Engineer: The target is the MD-2-related lipid-recognition domain-containing protein from Arctia plantaginis: MLRLVLLLAVFSLVKAQTTNVEQCVIHQGALPVNTYVEGCLNPPCFVEPGGDAVLHLIFNAPHLITSMETLVTVEVPGLGVLQFPLEEYAVTCNFLTNSYCPILPGEVLQYSLRLNIPAIISSITVMIEFYVVDEHKNTVMCLRVPVTVP

The starting nanobody, numbered sequentially along its chain, is: QVQLVETGGGLVQTGGSLRLSCKASGRTSWIDAVGWFRQAPGKERDFVAKINWADGDPTYADSVKGRFTISRDNASNMVYLLMNNLKPEDTAVYYCAALDFFLLLISGLEVFDYWGQGTQVTVSS

Folding the sequences together gives this model.
Amino acid sequence: MLRLVLLLAVFSLVKAQTTNVEQCVIHQGALPVNTYVEGCLNPPCFVEPGGDAVLHLIFNAPHLITSMETLVTVEVPGLGVLQFPLEEYAVTCNFLTNSYCPILPGEVLQYSLRLNIPAIISSITVMIEFYVVDEHKNTVMCLRVPVTVP
Amino acid sequence: QVQLVETGGGLVQTGGSLRLSCKASGRTSWIDAVGWFRQAPGKERDFVAKINWADGDPTYADSVKGRFTISRDNASNMVYLLMNNLKPEDTAVYYCAALDFFLLLISGLEVFDYWGQGTQVTVSS
């Protein structure tokens, strides 16, 4: 009895480390094994003006990958679809926490990214598609999540 | 906080070619797009071309499609406008301009926020 209750409590704590993200609509690709946006369980995910958005991913390498690029599509009500200019943050291999490129087939990759949100951004909700492509432009993973900056 | 400097203008014959350069400096990390505009004497400023910073996707005015090519060198923060088959009607001051991603997001308007001083292009007949 007590051991079963402790296991259920521990299992509940592990679930608190997962953000309920959606399958991509604009782009194609499988969901990561796990997505965690810090401070966010059930979207929309809230990020304060001037604060940081912090993303943790677990995803599988379906084949040998020599390089990867991270891409972010922002769907803005009334404005349309924009591409966020990640620049150096687009080099996916530099943000792996448990491996480095080249990646062997079947590796389970851990990825983390921290982006500061400029303080002038507020009172907006956008739909984010965050995805990774390999050196052949094949999608490795894709996730969709609404984000609000109050 | 973005500074833009155009170079490469000059005098060229009809049918000739010229390459304009734009050096972006300052806070360039969140540029959404860089564009070229032109203004002939007594005329309003016209769009020529732009390039999206994230994916390098170009957009051209109809009057320059097939003749002008916009490109970016990520390593040097340079944007180029290669102008081929130049015509007298291409004579103008050419301006480089930058669109900030977050200012676009706030305003909802595609208004270029940063401008260079311009470079003169003269196409003689």
């Amino acid at each position: 009895m007590l051991r079963l209750v402790l296991l259920l409590a521990v299992f509940s704590l592990v679930k608190a480390q997962t953000t309920n993200v959606e399958q991509c609509v604009i782009h194609q690709g499988a969901l990561p094994v796990n997505t965690y946006v810090e401070g966010c369980l059930n979207p929309p995910c809230f990020v304060e003006p001037g604060g940081d958005a912090v993303l943790h991913l677990i995803f599988n390498a379906p084949h040998l990958i020599t390089s990867m690029e991270t891409l972010v599509t922002v769907e803005v009500p009334g404005l349309g679809v924009l591409q966020f200019p990640l620049e150096e943050y687009a080099v996916t291999c530099n943000f792996l926490t448990n491996s480095y490129c080249p990646i062997l087939p079947g590796e389970v990759l851990q990825y983390s990214l921290r982006l500061n949100i400029p303080a002038i951004i507020s009172s907006i909700t956008v739909m984010i598609e965050f995805y990774v492509v390999d050196e052949h432009k094949n999608t490795v993973m894709c996730l969709r999540v609404p984000v609000t900056v109050p | 906080q973005v500074q833009l400097v155009e170079t490469g203008g000059g005098l060229v014959q009809t049918g000739g070619s010229l390459r304009l350069s734009c050096k972006a400096s300052g806070r360039t990390s969140w540029i959404d797009a860089v564009g070229w505009f032109r203004q002939a004497p007594g005329k309003e400023r016209d769009f020529v071309a732009k390039i999206n910073w994230a994916d390098g996707d170009p957009t051209y005015a109809d009057s320059v499609k097939g003749r002008f090519t916009i490109s970016r060198d990520n390593a040097s923060n340079m944007v180029y406008l290669l102008m081929n088959n130049l015509k007298p009607e291409d004579t103008a001051v050419y301006y480089c301009a930058a669109l900030d991603f977050f200012l676009l997001l706030i305003s909802g308007l595609e208004v270029f926020d940063y401008w260079g001083q311009g470079t003169q292009v003269t196409v003689s007949s």

Analyst: All structures and effects on binding here are a model's predictions, presumably reasonable guesses, but not measurements.

Engineer: The first mutant changes the binder's CDR3: Phe101 to Ser and Leu105 to Glu. What do those residues touch, and what happens?

Analyst: Phe101 lies against the target's Val74, Leu82, Phe84 and Pro85, and Leu105 against its Val76 and Ile124. The pair is predicted to weaken binding greatly, leaving no reliable pose. A small hydroxyl and a charge probably make poor partners for these hydrophobic residues.

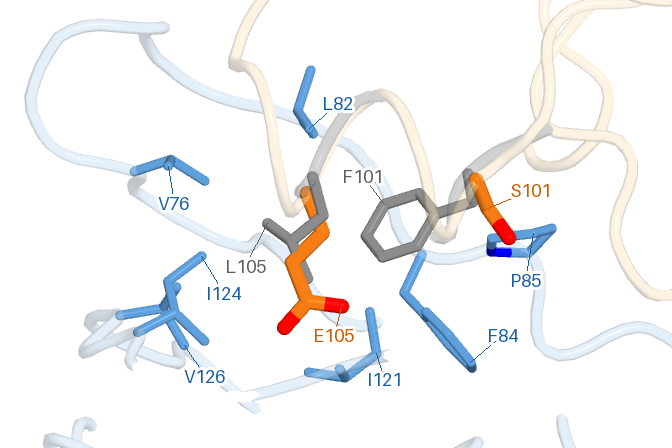
Phe101 to Ser and Leu105 to Glu on the earlier pose, near target Phe84 and Val76, with old side chains gray, new ones orange and target residues blue. These views use one predicted model apiece and draw its polar contacts as dashes; the text follows the consensus of the predictions, so the two can differ.

Engineer: What about staying hydrophobic, with Trp30 to Phe in CDR1 and Phe101 to Leu?

Analyst: Trp30 rests on the target's Phe84 and Pro118, sharing Phe84 with Phe101. The calculation strongly disfavors this mutant and cannot place it confidently. Both side chains shrink, so coverage of that patch may suffer.

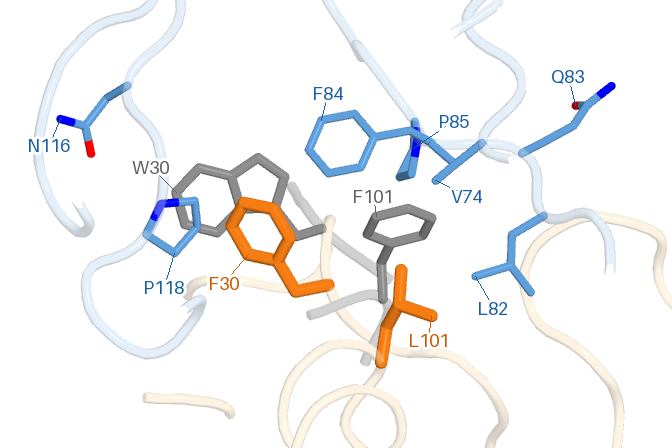
Trp30 to Phe and Phe101 to Leu near target Phe84, Pro85 and Pro118.

Engineer: And Ser29 to Asn in CDR1, with Gly108 to Tyr in CDR3?

Analyst: Ser29 only grazes the target's Pro85 and Glu87, and Gly108 its Leu79. The predicted effect is positive, making this the running best. Asn29 settles against Glu87, and the binder's Trp53 gains contact with Pro85. Tyr108 covers the target's Val76, Gly78 and Leu79 and hydrogen-bonds to the Pro77 backbone. Its ring plausibly buries surface that glycine leaves bare, though the mutations share the credit.

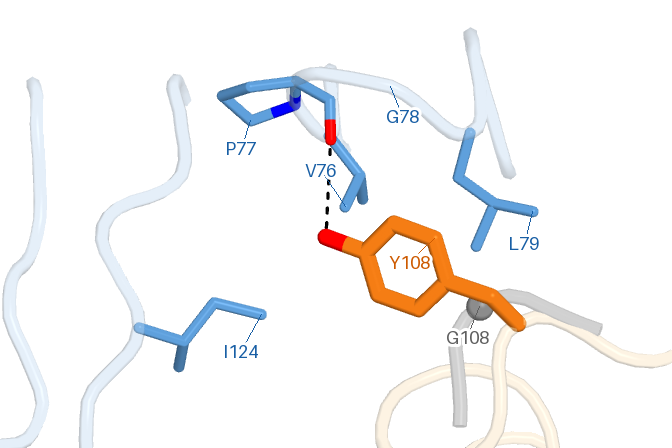
Gly108 to Tyr beside target Val76, Pro77, Gly78 and Leu79.

Engineer: On that background, how do Trp53 to Asn in CDR2 and Leu105 to Tyr fare?

Analyst: Trp53 touches the target's Pro85 and hydrogen-bonds to its Glu87, while Leu105 meets Val76 and Ile124. Binding is predicted to weaken sharply, and no convincing complex emerges. Asparagine offers less packing surface, and tyrosine may not fit the leucine's space.

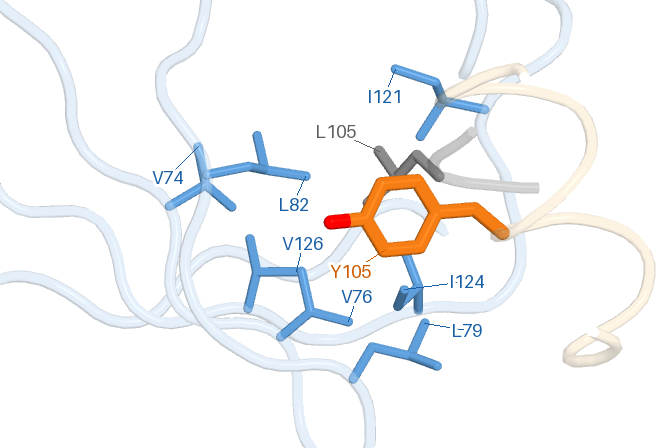
Leu105 to Tyr near target Val76 and Ile124.

Engineer: Take Ala54 to Leu in CDR2, with Leu104 to Ile in CDR3.

Analyst: Ala54 sits against the target's Gln83 and Pro85, and Leu104 against its Leu79 and Leu82. The predicted effect is strongly negative, with the pose uncertain. Isoleucine branches closer to the backbone, which could spoil the fit, or leucine may suit the partly polar surroundings of position 54 poorly.

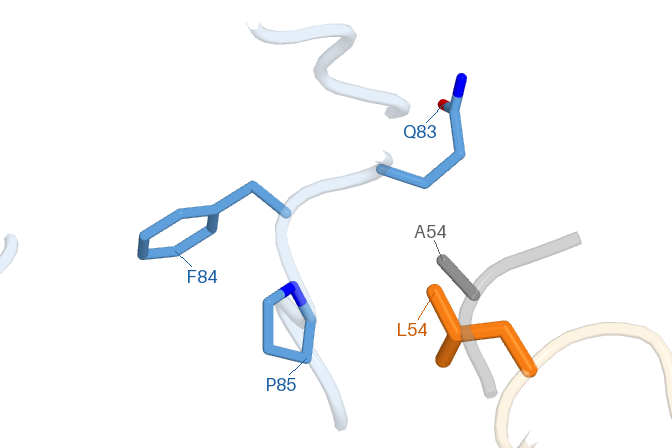
Ala54 to Leu beside target Gln83, Phe84 and Pro85.

Engineer: What of Thr28 to Ser and Ile31 to Arg, both in CDR1?

Analyst: Thr28 has no lasting target contact, and Ile31 just brushes the target's Pro85. The mutant is heavily disfavored by the calculation and has no trustworthy placement. The contacts do not explain this; Ile31 might support the loop's shape.

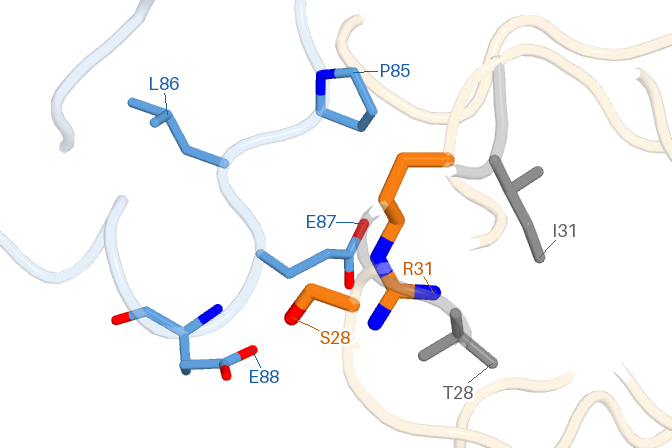
Thr28 to Ser and Ile31 to Arg on the earlier pose, near target Pro85 and Glu87.

Engineer: How about Phe102 to Arg and Leu104 to Phe in CDR3?

Analyst: Phe102 contacts the target's Phe84, Pro118 and Ile121, and Leu104 its Leu79 and Leu82. Together the mutations are predicted to weaken binding severely, and the model finds no clear docking arrangement. Arginine would bring charge into a nonpolar patch, while a ring could crowd position 104.

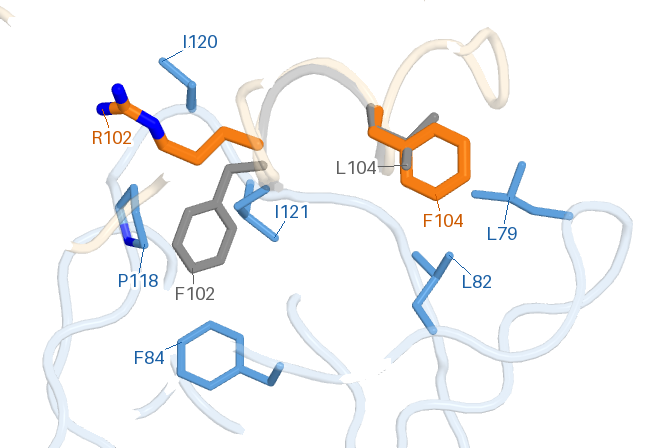
Phe102 to Arg and Leu104 to Phe on the earlier pose, near target Phe84, Pro118 and Leu79.

Engineer: Suppose two rings become leucines: Phe101 to Leu and Tyr108 to Leu.

Analyst: Phe101 covers the target's Val74, Leu82, Phe84 and Pro85, and Tyr108 its stretch from Val76 to Leu79. The predicted effect is large and negative, without a dependable pose. Leucine probably matches neither ring's broad face, and it cannot make tyrosine's hydrogen bond.

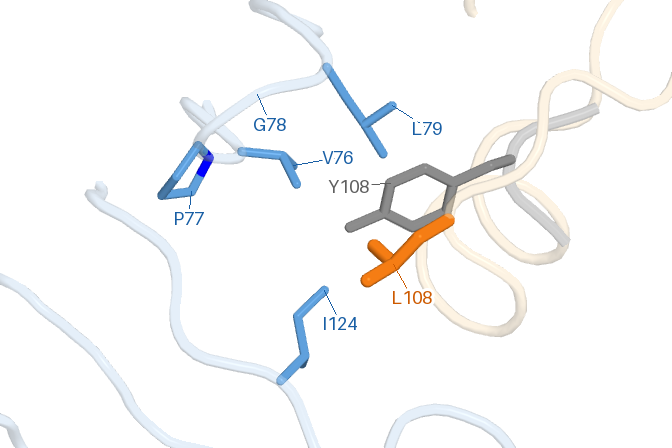
Tyr108 to Leu near target Val76, Pro77 and Leu79.

Engineer: What comes of Ala54 to Gln, with Ile106 to Ala in CDR3?

Analyst: Ala54 adjoins the target's Gln83 and Pro85, and Ile106 its Ile120 and Ile121. This pair is predicted to strengthen binding and becomes the running best. Gln54 keeps both contacts and hydrogen-bonds to Glu87. Ala106 retains only Ile120, while Tyr108 reaches the target's Ile124. The binder's Trp53 loses its Pro85 contact and Glu87 hydrogen bond, and its framework Arg72 loses a salt bridge to Glu87. Glutamine may suit this polar edge, or alanine may let CDR3 settle better.

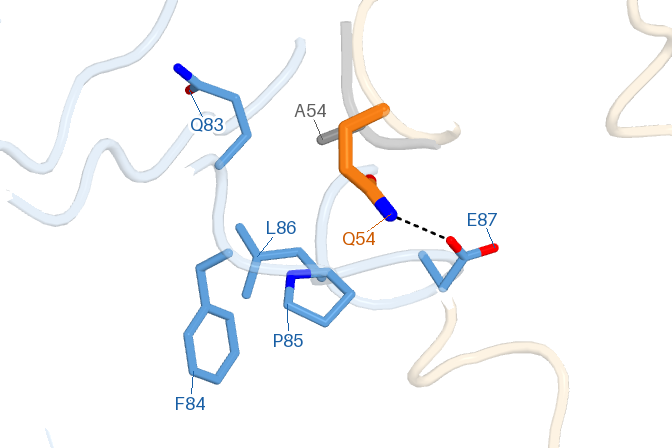
Ala54 to Gln near target Gln83, Pro85 and Glu87.

Engineer: From there, what about Phe102 to Leu and Leu109 to Asn in CDR3?

Analyst: Phe102 meets the target's Phe84, Pro118 and Ile121, whereas Leu109 has no consistent partner there. The calculation disfavors the mutant by a wide margin. Leu102 touches Pro118, Ile120 and Ile121 but leaves Phe84. The binder's Trp30 picks up Phe84 and Pro85, and its Leu105 trades Ile124 for Leu82. Losing the packing between two phenylalanine rings may be costly, although Asn109, still clear of the target, could disturb the loop.

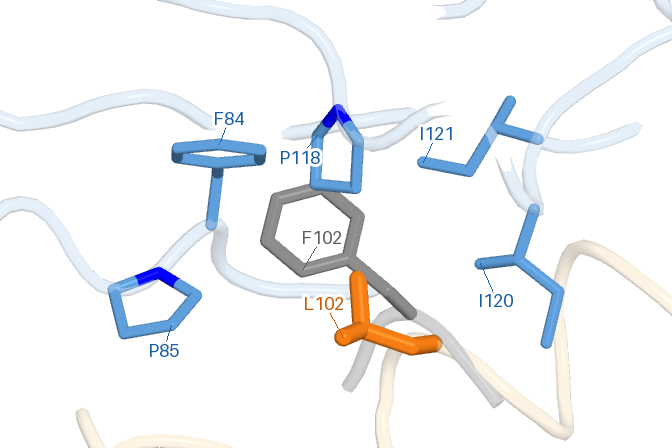
Phe102 to Leu near target Phe84, Pro118, Ile120 and Ile121.

Engineer: And Leu104 to Phe with Tyr108 to Phe?

Analyst: Both touch the target's Leu79, and Tyr108 also bonds to its Pro77 backbone. Predicted binding weakens substantially, and the binder's position becomes uncertain. Phe108 lacks a hydroxyl for hydrogen bonding, but Phe104 also appears in an earlier disfavored pair, so either could be responsible.

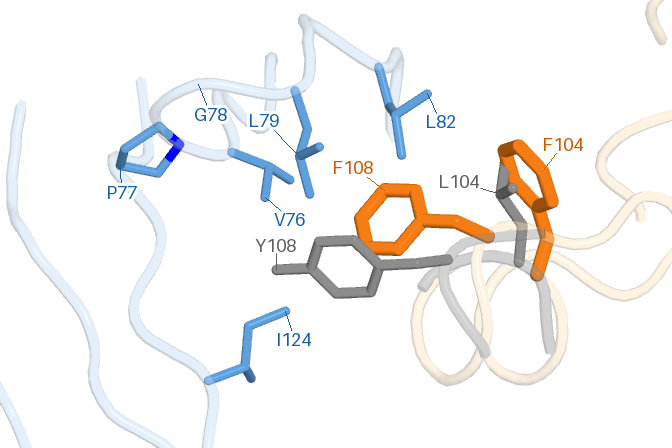
Leu104 to Phe and Tyr108 to Phe near target Pro77, Leu79 and Leu82.

Engineer: What if the ring moves, through Phe102 to Gly and Ala106 to Phe?

Analyst: Phe102 lies on the target's Phe84, Pro118 and Ile121, and Ala106 on its Ile120. The predicted effect is steeply negative, with no credible complex. Glycine probably leaves a gap and loosens the loop, which a ring at 106 apparently cannot offset.

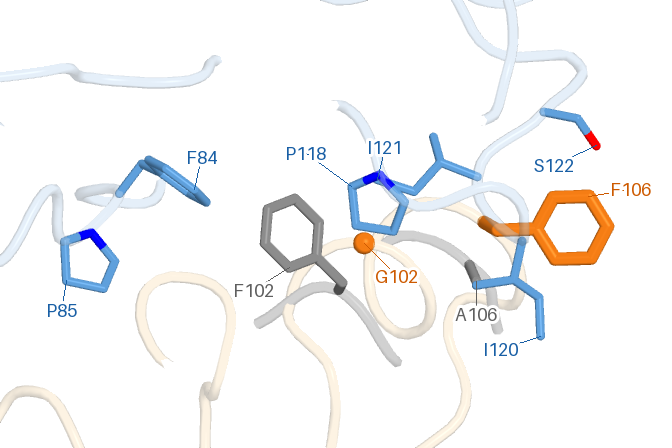
Phe102 to Gly and Ala106 to Phe near target Phe84, Pro118 and Ile120.

Engineer: Consider Leu105 to Gln and Tyr108 to Arg.

Analyst: Leu105 now contacts the target's Val76, Ile121 and Ile124, sharing Val76 and Ile124 with Tyr108. This combination is strongly disfavored by the calculation, which settles on no pose. Burying an amide and a charge there would likely cost them their hydration with little in return.

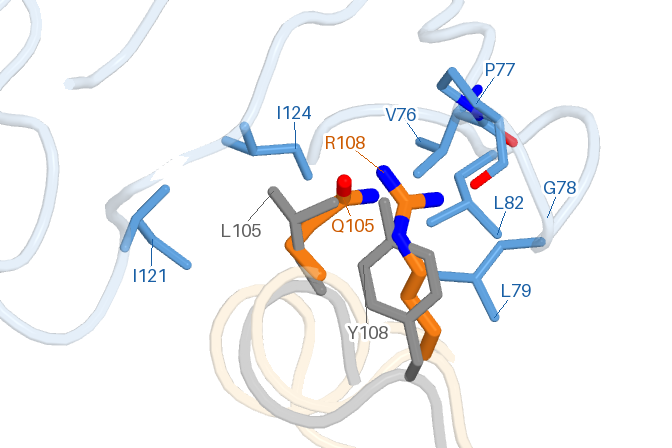
Leu105 to Gln and Tyr108 to Arg on the earlier pose, near target Val76 and Ile124.

Engineer: How do Asn29 to Ala and Trp30 to Ile in CDR1 fare?

Analyst: Asn29 leans on the target's Glu87, and Trp30 on its Pro118. The calculation favors this mutant, so it becomes the running best. Ala29 still meets Glu87, Ile30 only skims Pro85 and Glu87, and the binder's Arg27 forms a salt bridge with Glu87. Phe102 exchanges Ile121 for Pro85, while Gln54 leaves Pro85. The smaller side chains may let CDR1 shift and bring the opposite charges together.

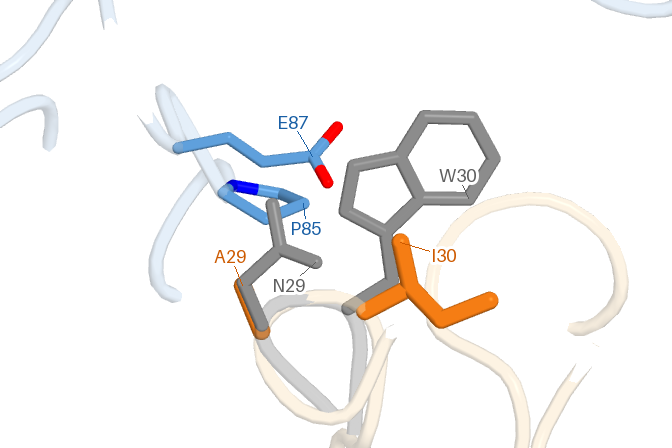
Asn29 to Ala and Trp30 to Ile near target Pro85 and Glu87, with the old binder laid onto the new pose.

Engineer: What about reverting one, Ile30 to Trp, alongside Phe101 to Gly?

Analyst: Ile30 makes only glancing contact, while Phe101 spans the target's Leu82, Gln83, Phe84 and Pro85. The mutations are predicted to weaken binding drastically, with no assured placement. Earlier running bests carry Trp30, so the missing ring at 101 is the likelier cause.

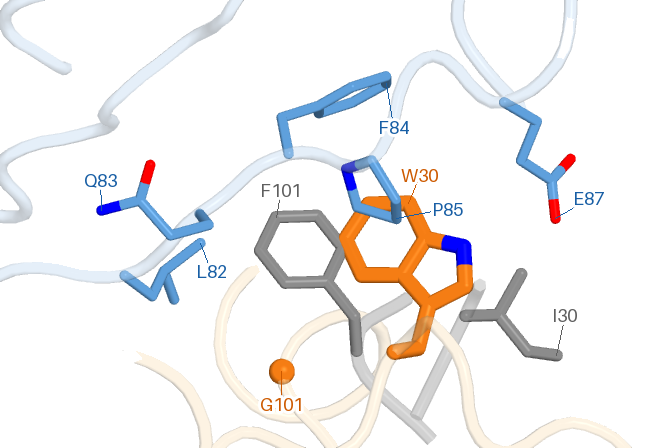
Ile30 to Trp and Phe101 to Gly near target Phe84, Pro85 and Glu87.

Engineer: And Phe101 to Leu with Phe102 to Ile?

Analyst: Both rings rest on the target's Phe84 and Pro85, with Phe102 extending to Pro118. The predicted effect is very negative, and the pose is unresolved. Hydrophobicity alone seems insufficient where flat aromatic faces fit.

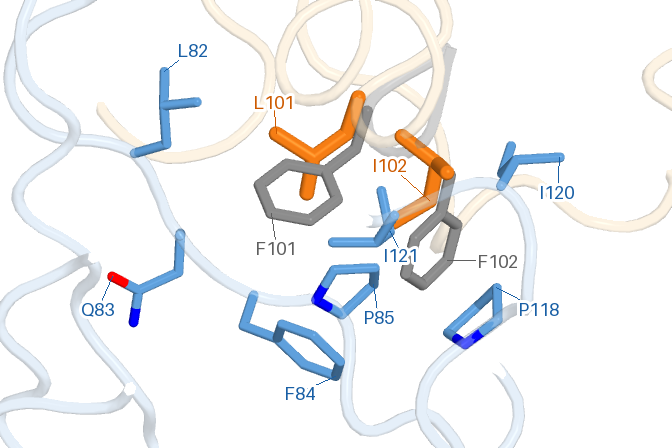
Phe101 to Leu and Phe102 to Ile on the earlier pose, near target Phe84, Pro85 and Pro118.

Engineer: What happens with Phe101 to Gly and Leu104 to Val?

Analyst: Both touch the target's Leu82, and Leu104 also reaches its Leu79. The calculation sharply disfavors the pair and yields no reliable complex. Removing one side chain and shortening the other probably uncovers much of that hydrophobic surface.

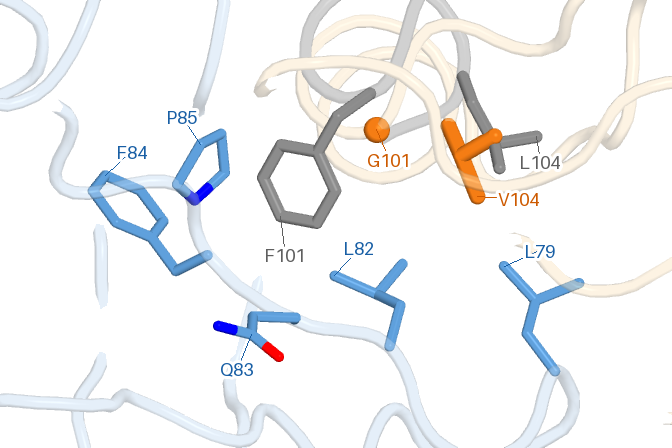
Phe101 to Gly and Leu104 to Val near target Leu79, Leu82 and Phe84.

Engineer: Which design comes out best overall?

Analyst: The one with Ala29, Ile30, Gln54, Ala106 and Tyr108. It is predicted to bind far better than the start, with moderate confidence in its interface. Its sequence is: QVQLVETGGGLVQTGGSLRLSCKASGRTAIIDAVGWFRQAPGKERDFVAKINWQDGDPTYADSVKGRFTISRDNASNMVYLLMNNLKPEDTAVYYCAALDFFLLLASYLEVFDYWGQGTQVTVSS

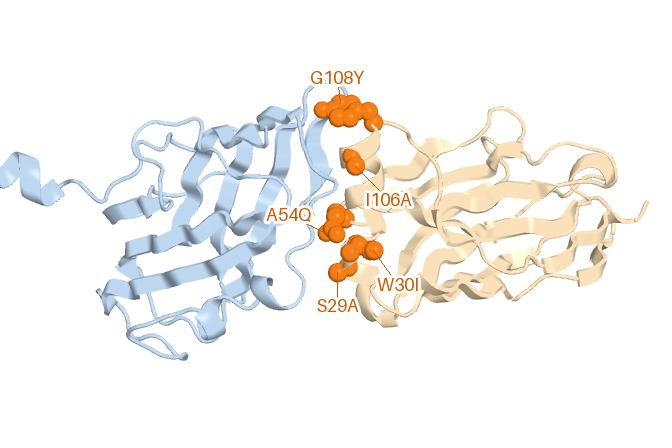
The whole final complex, with the target pale blue, the binder pale orange and side chains that differ from the start as orange spheres.

Engineer: So what does this target want from a binder?

Analyst: The predictions favor a hydrophobic CDR3 with closely fitted shapes. Aromatic Phe101 and Phe102 cover the target's Phe84 and Pro85. Leu104 meets its Leu79 and Leu82, and Leu105 its Val76, Ile121 and Ile124. Tyr108 adds both packing and a hydrogen bond to the target's Pro77 backbone, while alanine suffices at binder position 106.

At the polar edge, they favor the binder's Gln54 beside the target's Gln83, and smaller residues at binder positions 29 and 30, with Arg27 pairing with the target's Glu87.

They argue against putting charges, small polar residues or glycine into the hydrophobic contacts, replacing the CDR3 rings with aliphatic chains, or reshaping Leu104 and Leu105. Because every mutant carries two mutations, each preference at a single position remains an inference.